A binder for the bacterial gamma-glutamylcyclotransferase AIG2-like domain-containing protein faces a chemically mixed site. Helices present small hydrophobic side chains alongside charged ones, while loops expose backbone groups that need hydrogen-bond partners once water is displaced. The design considered here is a 74-residue minibinder with three helices. All structures and binding outcomes are computed predictions, and none comes from an experiment.

Target sequence: MPLLFSYGTLQQKAVQLANFGRELTGTADSLPGYVVGEITITDARVLRESGKAVHPILRFTGNMQQQVAGVVFELTEAELARADDYEVDDYQRVMATLTSGMRCWIYTAKQEQ

Starting binder: SLTPAQLIEIFLLIMIRLNKIRNSPKLSKKEKEQVKEIMKDTFEIFVELLKEAGATEEEIRKALRIFSRYVGIF

Modelled complex:
């Protein structure tokens, strides 16, 4: 079963229920070599009355002393595909190795030129 | 009593206003994080209201899509 590392609101039970129809059981872990940055989302439906929206995003640094705390969730393939539905163009899903040695999926910044 | 569609519309309006507040240059970084926490709490409340109103899975996911525009999911 695919594993997904969450550093944000996927940890909130209401989000899990809304997206997957069930509460998830997670295991605490850390992601080395990354930091949490910010990305500005400019959605036309958002801009008229409220302006920008700012989301957290994982950014690779290569500095293994920098770690992001999070939770690993075990998902079905269908559930992982559903999580991809909330990915905006600025994110990509890649495989990473956590501090525990566990390999799981993460959503991180797309590599630019 | 409110229908699921009406609840979704109200939720959208609340998210728009909270995000506008969060974008204010008058708020500190700590205060902006507090507004984000309010947005998360509001989503939790509206999921429960939608369930009580008999909302479909699709309607609840629409509320999540609205929420995800303003607050990162991952």
């Amino acid at each position: 079963m695919p594993l997904l590392f969450s550093y944000g609101t996927l940890q909130q039970k209401a989000v899990q229920l809304a997206n997957f129809g069930r509460e998830l059981t997670g295991t605490a872990d850390s992601l080395p070599g990354y930091v949490v940055g910010e990305i500005t989302i400019t959605d036309a439906r958002v801009l008229r009355e409220s302006g920008k929206a700012v989301h957290p995003i994982l950014r690779f640094t290569g500095n293994m002393q920098q770690q992001v705390a999070g939770v690993v969730f075990e998902l079905t393939e269908a559930e992982l595909a559903r999580a991809d539905d909330y990915e905006v163009d600025d994110y990509q899903r890649v495989m990473a190795t956590l501090t525990s040695g566990m390999r799981c999926w993460i959503y991180t910044a797309k590599q630019e030129q | 009593s409110l229908t699921p569609a009406q609840l979704i519309e109200i939720f959208l309006l609340i998210m728009i206003r909270l995000n506008k507040i969060r974008n204010s240059p008058k708020l500190s970084k700590k205060e902006k994080e507090q507004v984000k926490e309010i947005m998360k709490d509001t989503f939790e409340i509206f999921v429960e209201l939608l369930k009580e109103a008999g909302a479909t899975e699709e309607e609840i996911r629409k509320a999540l899509r609205i929420f995800s525009r303003y607050v990162g999911i991952f």

Each round makes one or more replacements in the template, the best design so far.

## Round 1: positions 20, 57 and 74

With K to R at position 20, E to Q at position 57 and F to H at position 74, the variant is predicted to be a far stronger binder than the start. H74 keeps the backbone hydrogen bonds to target S6, Y7 and G8, and its polar ring adds one to target E87. Q57 bonds to the backbone of target L17 and A18, where glutamate had no lasting contact. R20 only grazes target E49, whereas lysine lay against target S50. This round cannot divide the credit, and all three replacements enter the template.

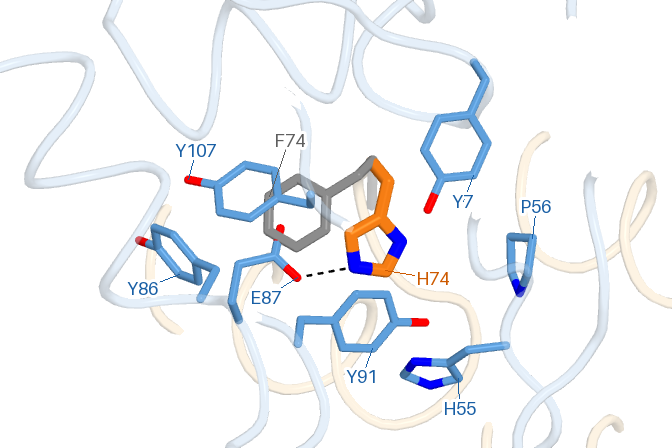
F to H at position 74, with the old side chain gray, the new one orange and target residues, including Y7, E87 and Y107, blue. Only one of the repeated predictions is pictured each time, with dashes for its possible hydrogen bonds; some don't hold up in repeat predictions, and the text doesn't count them.

## Round 2: position 68

S to L at position 68 is likely a setback for predicted binding. Both residues touch target Y86 and bond through their backbone to target H55. Elsewhere, new backbone bonds form, but binder K40, Q57 and I73 lose contacts with target T9, L17 and V15, respectively. The larger side chain may shift how the binder sits. S68 stays.

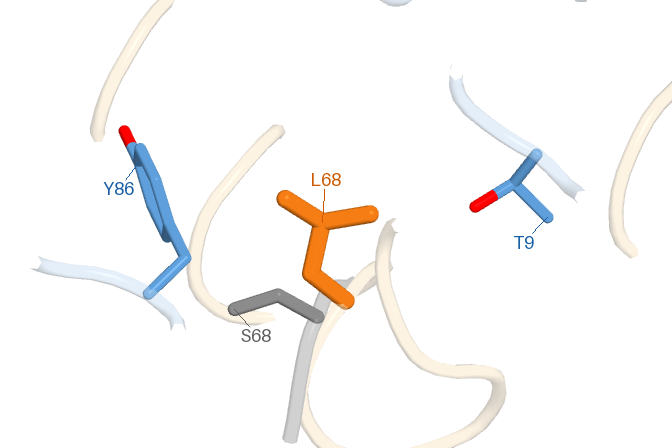
S to L at position 68, beside target T9 and Y86.

## Round 3: position 64

For L to F at position 64, the modelled interface is far worse than the template's. Leucine rests against target A18, N19 and Y86, and phenylalanine keeps these neighbours and adds V15. The contacts do not explain the loss, though a rigid ring may fit this space poorly. L64 is retained.

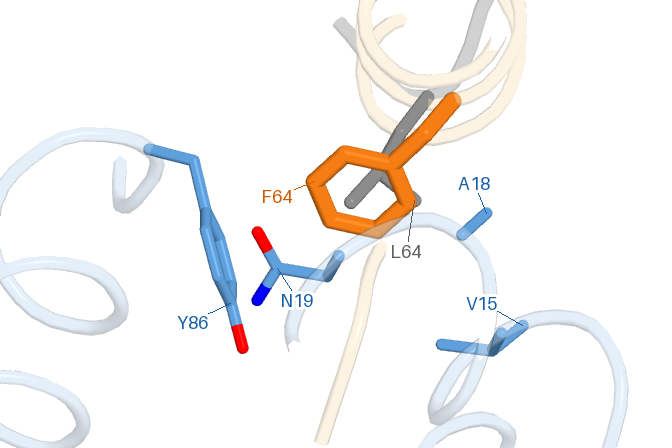
L to F at position 64, among target V15, A18, N19 and Y86.

## Round 4: position 67

The replacement F to L at position 67 gives a much weaker predicted binder. F67 covers target T9 and V15, but the leucine variant cannot be placed reliably on the target. A plausible inference is that these small side chains need the broad face of a phenyl ring to cover them. The template keeps F67.

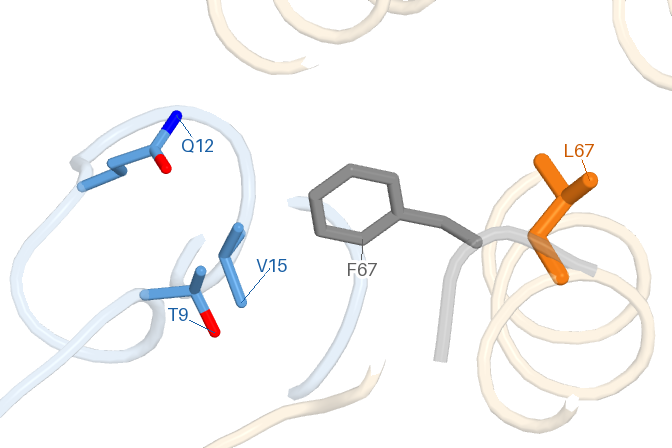
F to L at position 67, near target T9, Q12 and V15.

## Round 5: position 71

V to H at position 71 is expected to be a large setback. Valine brushes target T9, H55 and P56, and histidine makes similarly faint contact with T9 and H55. So small a difference leaves the result unexplained, although a larger, polar residue may be hard to accommodate here. V71 remains.

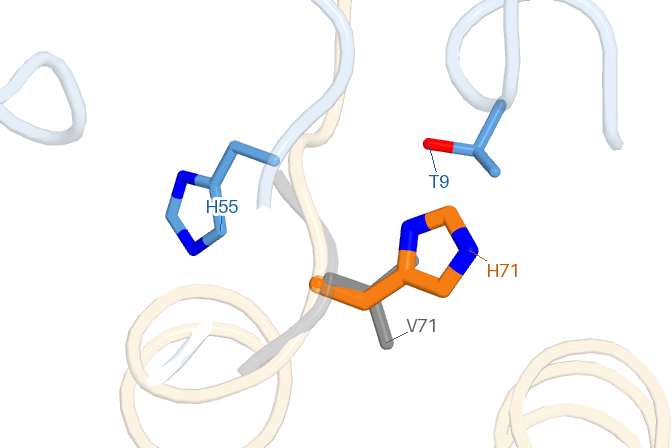
V to H at position 71, with target T9 and H55.

## Round 6: histidine at position 72

With G to H at position 72, the computed interface falls far below the template's. G72 lies just beyond the binder's third helix, where its backbone hydrogen-bonds to target T9. The variant has no dependable bound arrangement. Glycine allows backbone angles that other residues resist, and the terminal loop may need that freedom. G72 is kept.

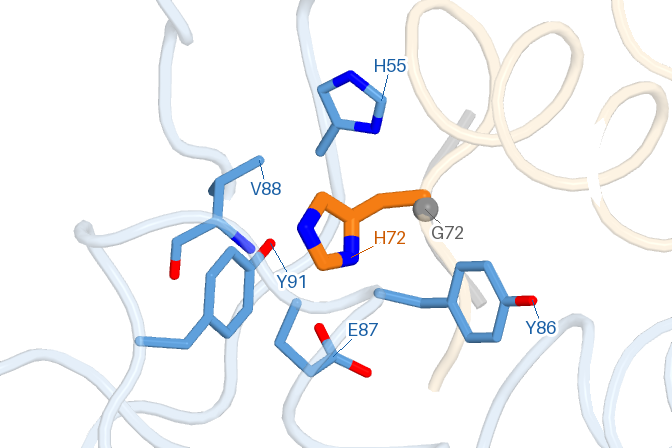
G to H at position 72, near target H55, Y86 and E87.

## Round 7: tyrosine at position 72

The variant with G to Y at position 72 is predicted to bind far more weakly. Its position on the target is uncertain, so the fate of the bond to target T9 is unknown. Both rings tried here could crowd the site or restrict the backbone, and these variants cannot separate the two effects. The template is unchanged.

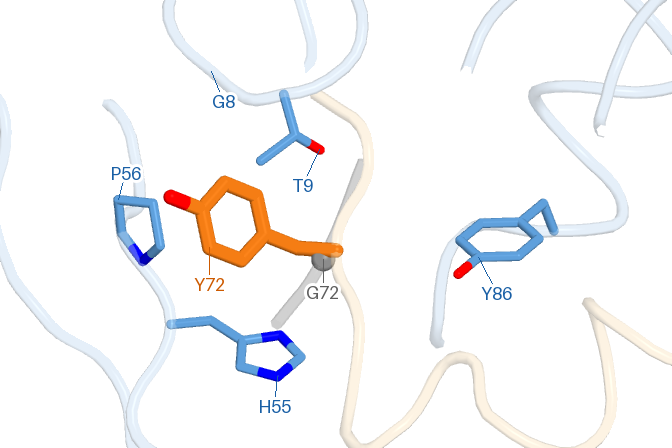
G to Y at position 72, near target G8, T9, H55 and P56.

## Round 8: phenylalanine at position 74

H to F at position 74 is likely a major setback for modelled binding. Phenylalanine preserves the backbone bonds to target S6, Y7 and G8, but cannot hydrogen-bond to target E87 through its ring. Binder R22 also loses its bond to target V54, and binder F67 its contact with target T9. This reversal isolates one replacement from round 1 and shows that histidine matters in its own right, so H74 stays.

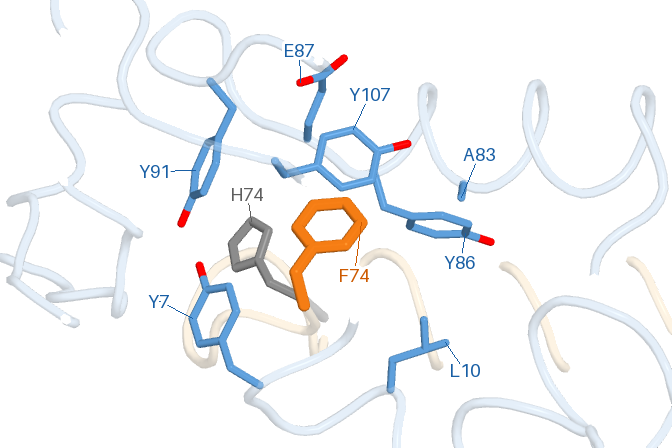
H to F at position 74, among target Y7, Y86, E87 and Y107.

## Round 9: glutamate at position 74

For H to E at position 74, the predicted interface is much poorer. Histidine sits among target Y7, E87, Y91 and Y107, while the glutamate variant finds no convincing placement. Polarity alone seems insufficient: glutamate gives up the ring and would bring negative charge toward target E87. The replacement is discarded.

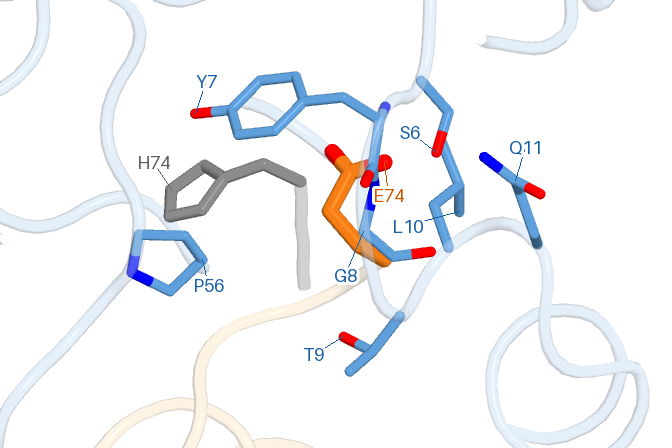
H to E at position 74, overlaid on the template's pose near target S6, Y7, G8 and T9.

## Round 10: position 60

The replacement I to L at position 60 yields a stronger predicted binder. Both isomers lie against target A18, so any local benefit presumably comes from shape, or from leucine's greater preference for a helix. The terminal loop also shifts. Binder I73 trades a backbone bond with target L10 for packing against it, and H74 leaves target E87 while gaining contacts with target G8 and T9. The E87 bond therefore appears dispensable. L60 joins the template.

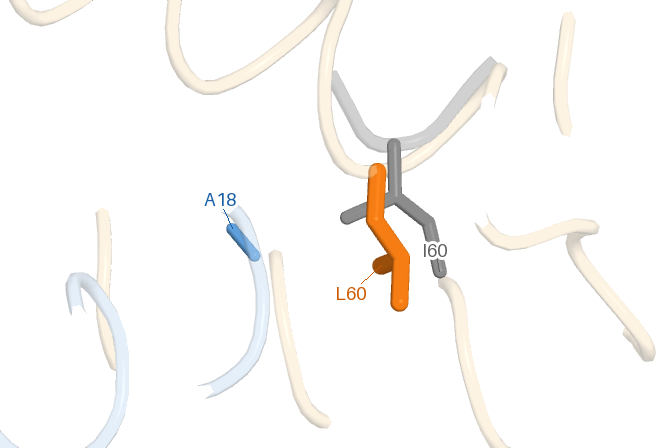
I to L at position 60, against target A18.

## Round 11: positions 44, 69 and 74

Together, E to S at position 44, R to L at position 69 and H to F at position 74 are a predicted setback. S44 exchanges packing against target A14 for a hydrogen bond to target Q12. L69 still touches target V46 and removes a positive charge near target R45. F74 reaches target A83, E87 and Y107 but lacks histidine's backbone bonds to target T9 and L10. Round 8 makes F74 a suspect, though the effects are not separated here. None is carried forward.

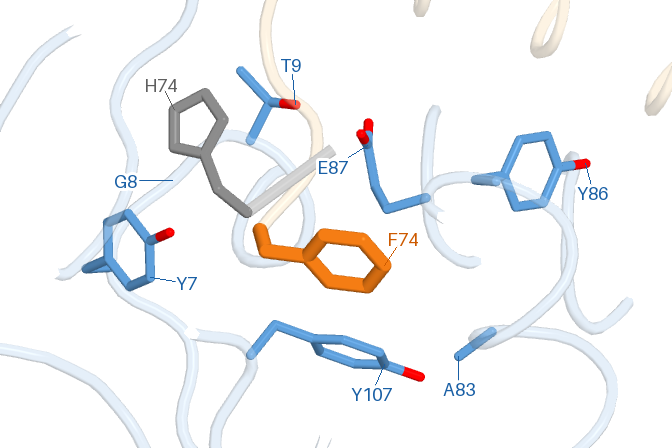
H to F at position 74, with target Y7, G8, A83, E87 and Y107.

## Round 12: positions 63, 69 and 74

With A to L at position 63, R to M at position 69 and H to Y at position 74, the computed interface is worse than the template's. Neither residue at 63 makes lasting contact with the target. M69 lies against target R45 and V46 without arginine's charge. Y74 bonds to the backbone of target A83 and E87, but gives up the bonds to target T9 and L10. Attractive individual contacts need not add up to a better complex, and no single replacement can be blamed. The template stands.

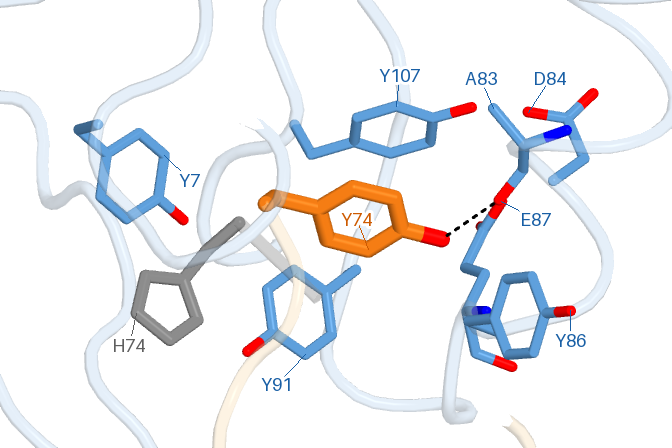
H to Y at position 74, among target Y7, A83, E87, Y91 and Y107.

## Round 13: positions 43, 44 and 64

Combining F to Y at position 43, E to D at position 44 and L to I at position 64 gives a far weaker predicted binder. In the template, F43 covers target A14 and V15, E44 touches A14, and L64 meets target V15, A18, N19 and Y86. All three thus face the same target helix. The variant cannot be positioned with confidence, leaving no new contacts to interpret, and the set is dropped.

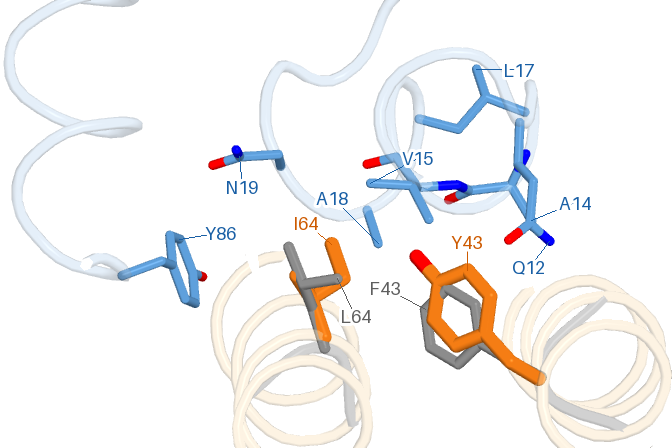
L to I at position 64 and F to Y at position 43, overlaid on the template's pose near target A14, V15, A18 and Y86.

## Round 14: position 44

On its own, E to D at position 44 is likely an improvement in predicted binding. Aspartate keeps the contact with target A14 and adds a hydrogen bond to target Q12. Being one methylene shorter, it may hold the same charge at a better distance from that amide. The loss in round 13 therefore points to Y43, I64 or the combination of replacements. D44 enters the template.

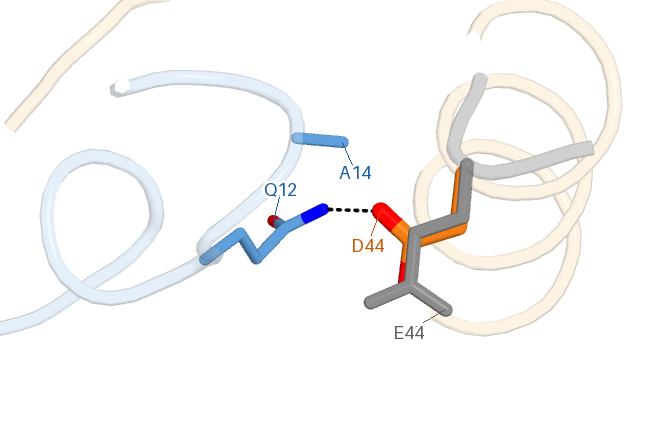
E to D at position 44, beside target Q12 and A14.

## Round 15: position 71 revisited

For V to H at position 71, the modelled interface is worse than that of the updated template. Valine's light contacts give way to a backbone bond with target H55. The terminal loop gains some bonds, but binder I73 loses contact with target V15, and H74 loses packing against target G8 and a backbone pairing with T9. As in round 5, compact valine seems the better fit, and it stays.

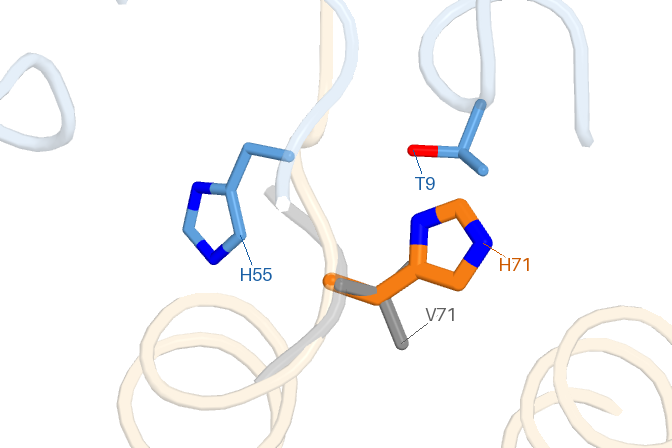
V to H at position 71, next to target T9 and H55.

## Round 16: positions 16, 20 and 73

The variant with I to M at position 16, R to P at position 20 and I to Y at position 73 is expected to bind more weakly. M16 keeps the contact with target E49 and adds a backbone bond to target S50. Y73 retains isoleucine's neighbours, reaches target A83 and bonds to target N19. P20 loses arginine's bond to the backbone of target E49. Proline lacks an amide hydrogen and may disturb the first helix, but its effect is not isolated. All three are set aside.

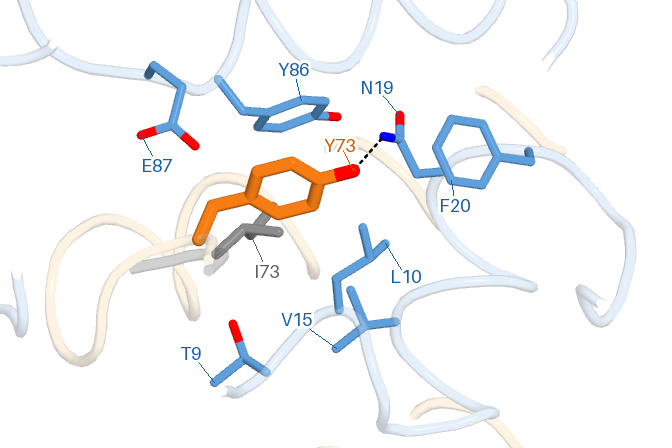
I to Y at position 73, among target L10, V15, N19 and Y86.

## Round 17: positions 67, 71 and 74

F to H at position 67, V to T at position 71 and H to M at position 74 together amount to a computed setback. H67 bonds to target Q12 instead of covering target T9 and V15. T71, like valine, only skims the target. M74 reaches target L4, E87 and Y107, but lacks the backbone bonds to target T9 and L10. The losses at 67 and 74 could each contribute. The template is retained.

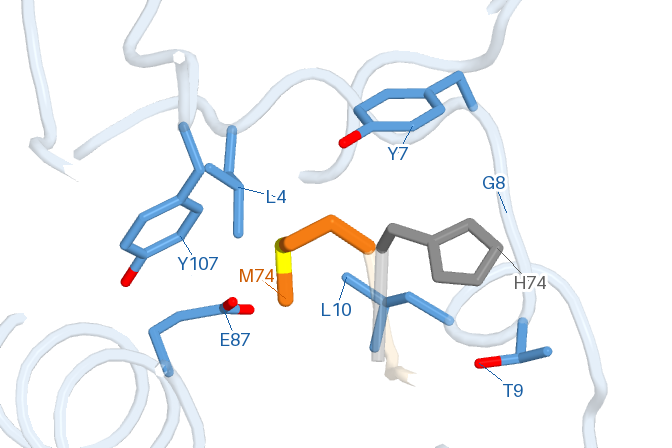
H to M at position 74, with target L4, Y7, E87 and Y107.

## What the predictions favor

The best design is the template from round 14, which carries R20, D44, Q57, L60 and H74. Its interface is confidently modelled, and it is predicted to bind far better than the start.

Final binder: SLTPAQLIEIFLLIMIRLNRIRNSPKLSKKEKEQVKEIMKDTFDIFVELLKEAGATQEELRKALRIFSRYVGIH

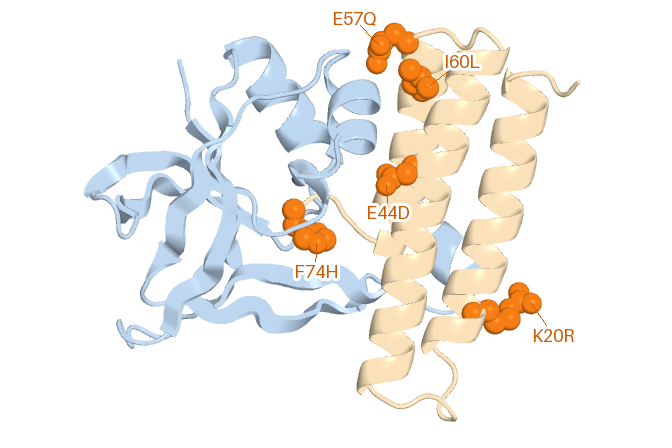
The final complex, with the target pale blue, the binder pale orange and side chains that differ from the start as orange spheres.

The predictions favor a binder whose terminal loop pairs with the target backbone between S6 and L10. This arrangement is best served by compact valine at binder position 71, glycine at 72 and histidine at 74, with I73 against target L10, V15 and Y86. Rings at 71 or 72 are best avoided, and every variant that replaces H74 fares worse.

Along the target helix from A14 to N19, the predictions favor closely fitted hydrophobic side chains: binder F43, L60, L64 and F67. Shape appears to matter, since a ring at 64 and a smaller residue at 67 are both very costly. Binder position 68 prefers small serine to leucine.

Around this core, the favored design places hydrogen-bonding side chains. Binder D44 meets target Q12, Q57 meets the backbone of target L17 and A18, and R20 meets that of target E49. Of these three, only the short acidic side chain at 44 is supported by a replacement made alone.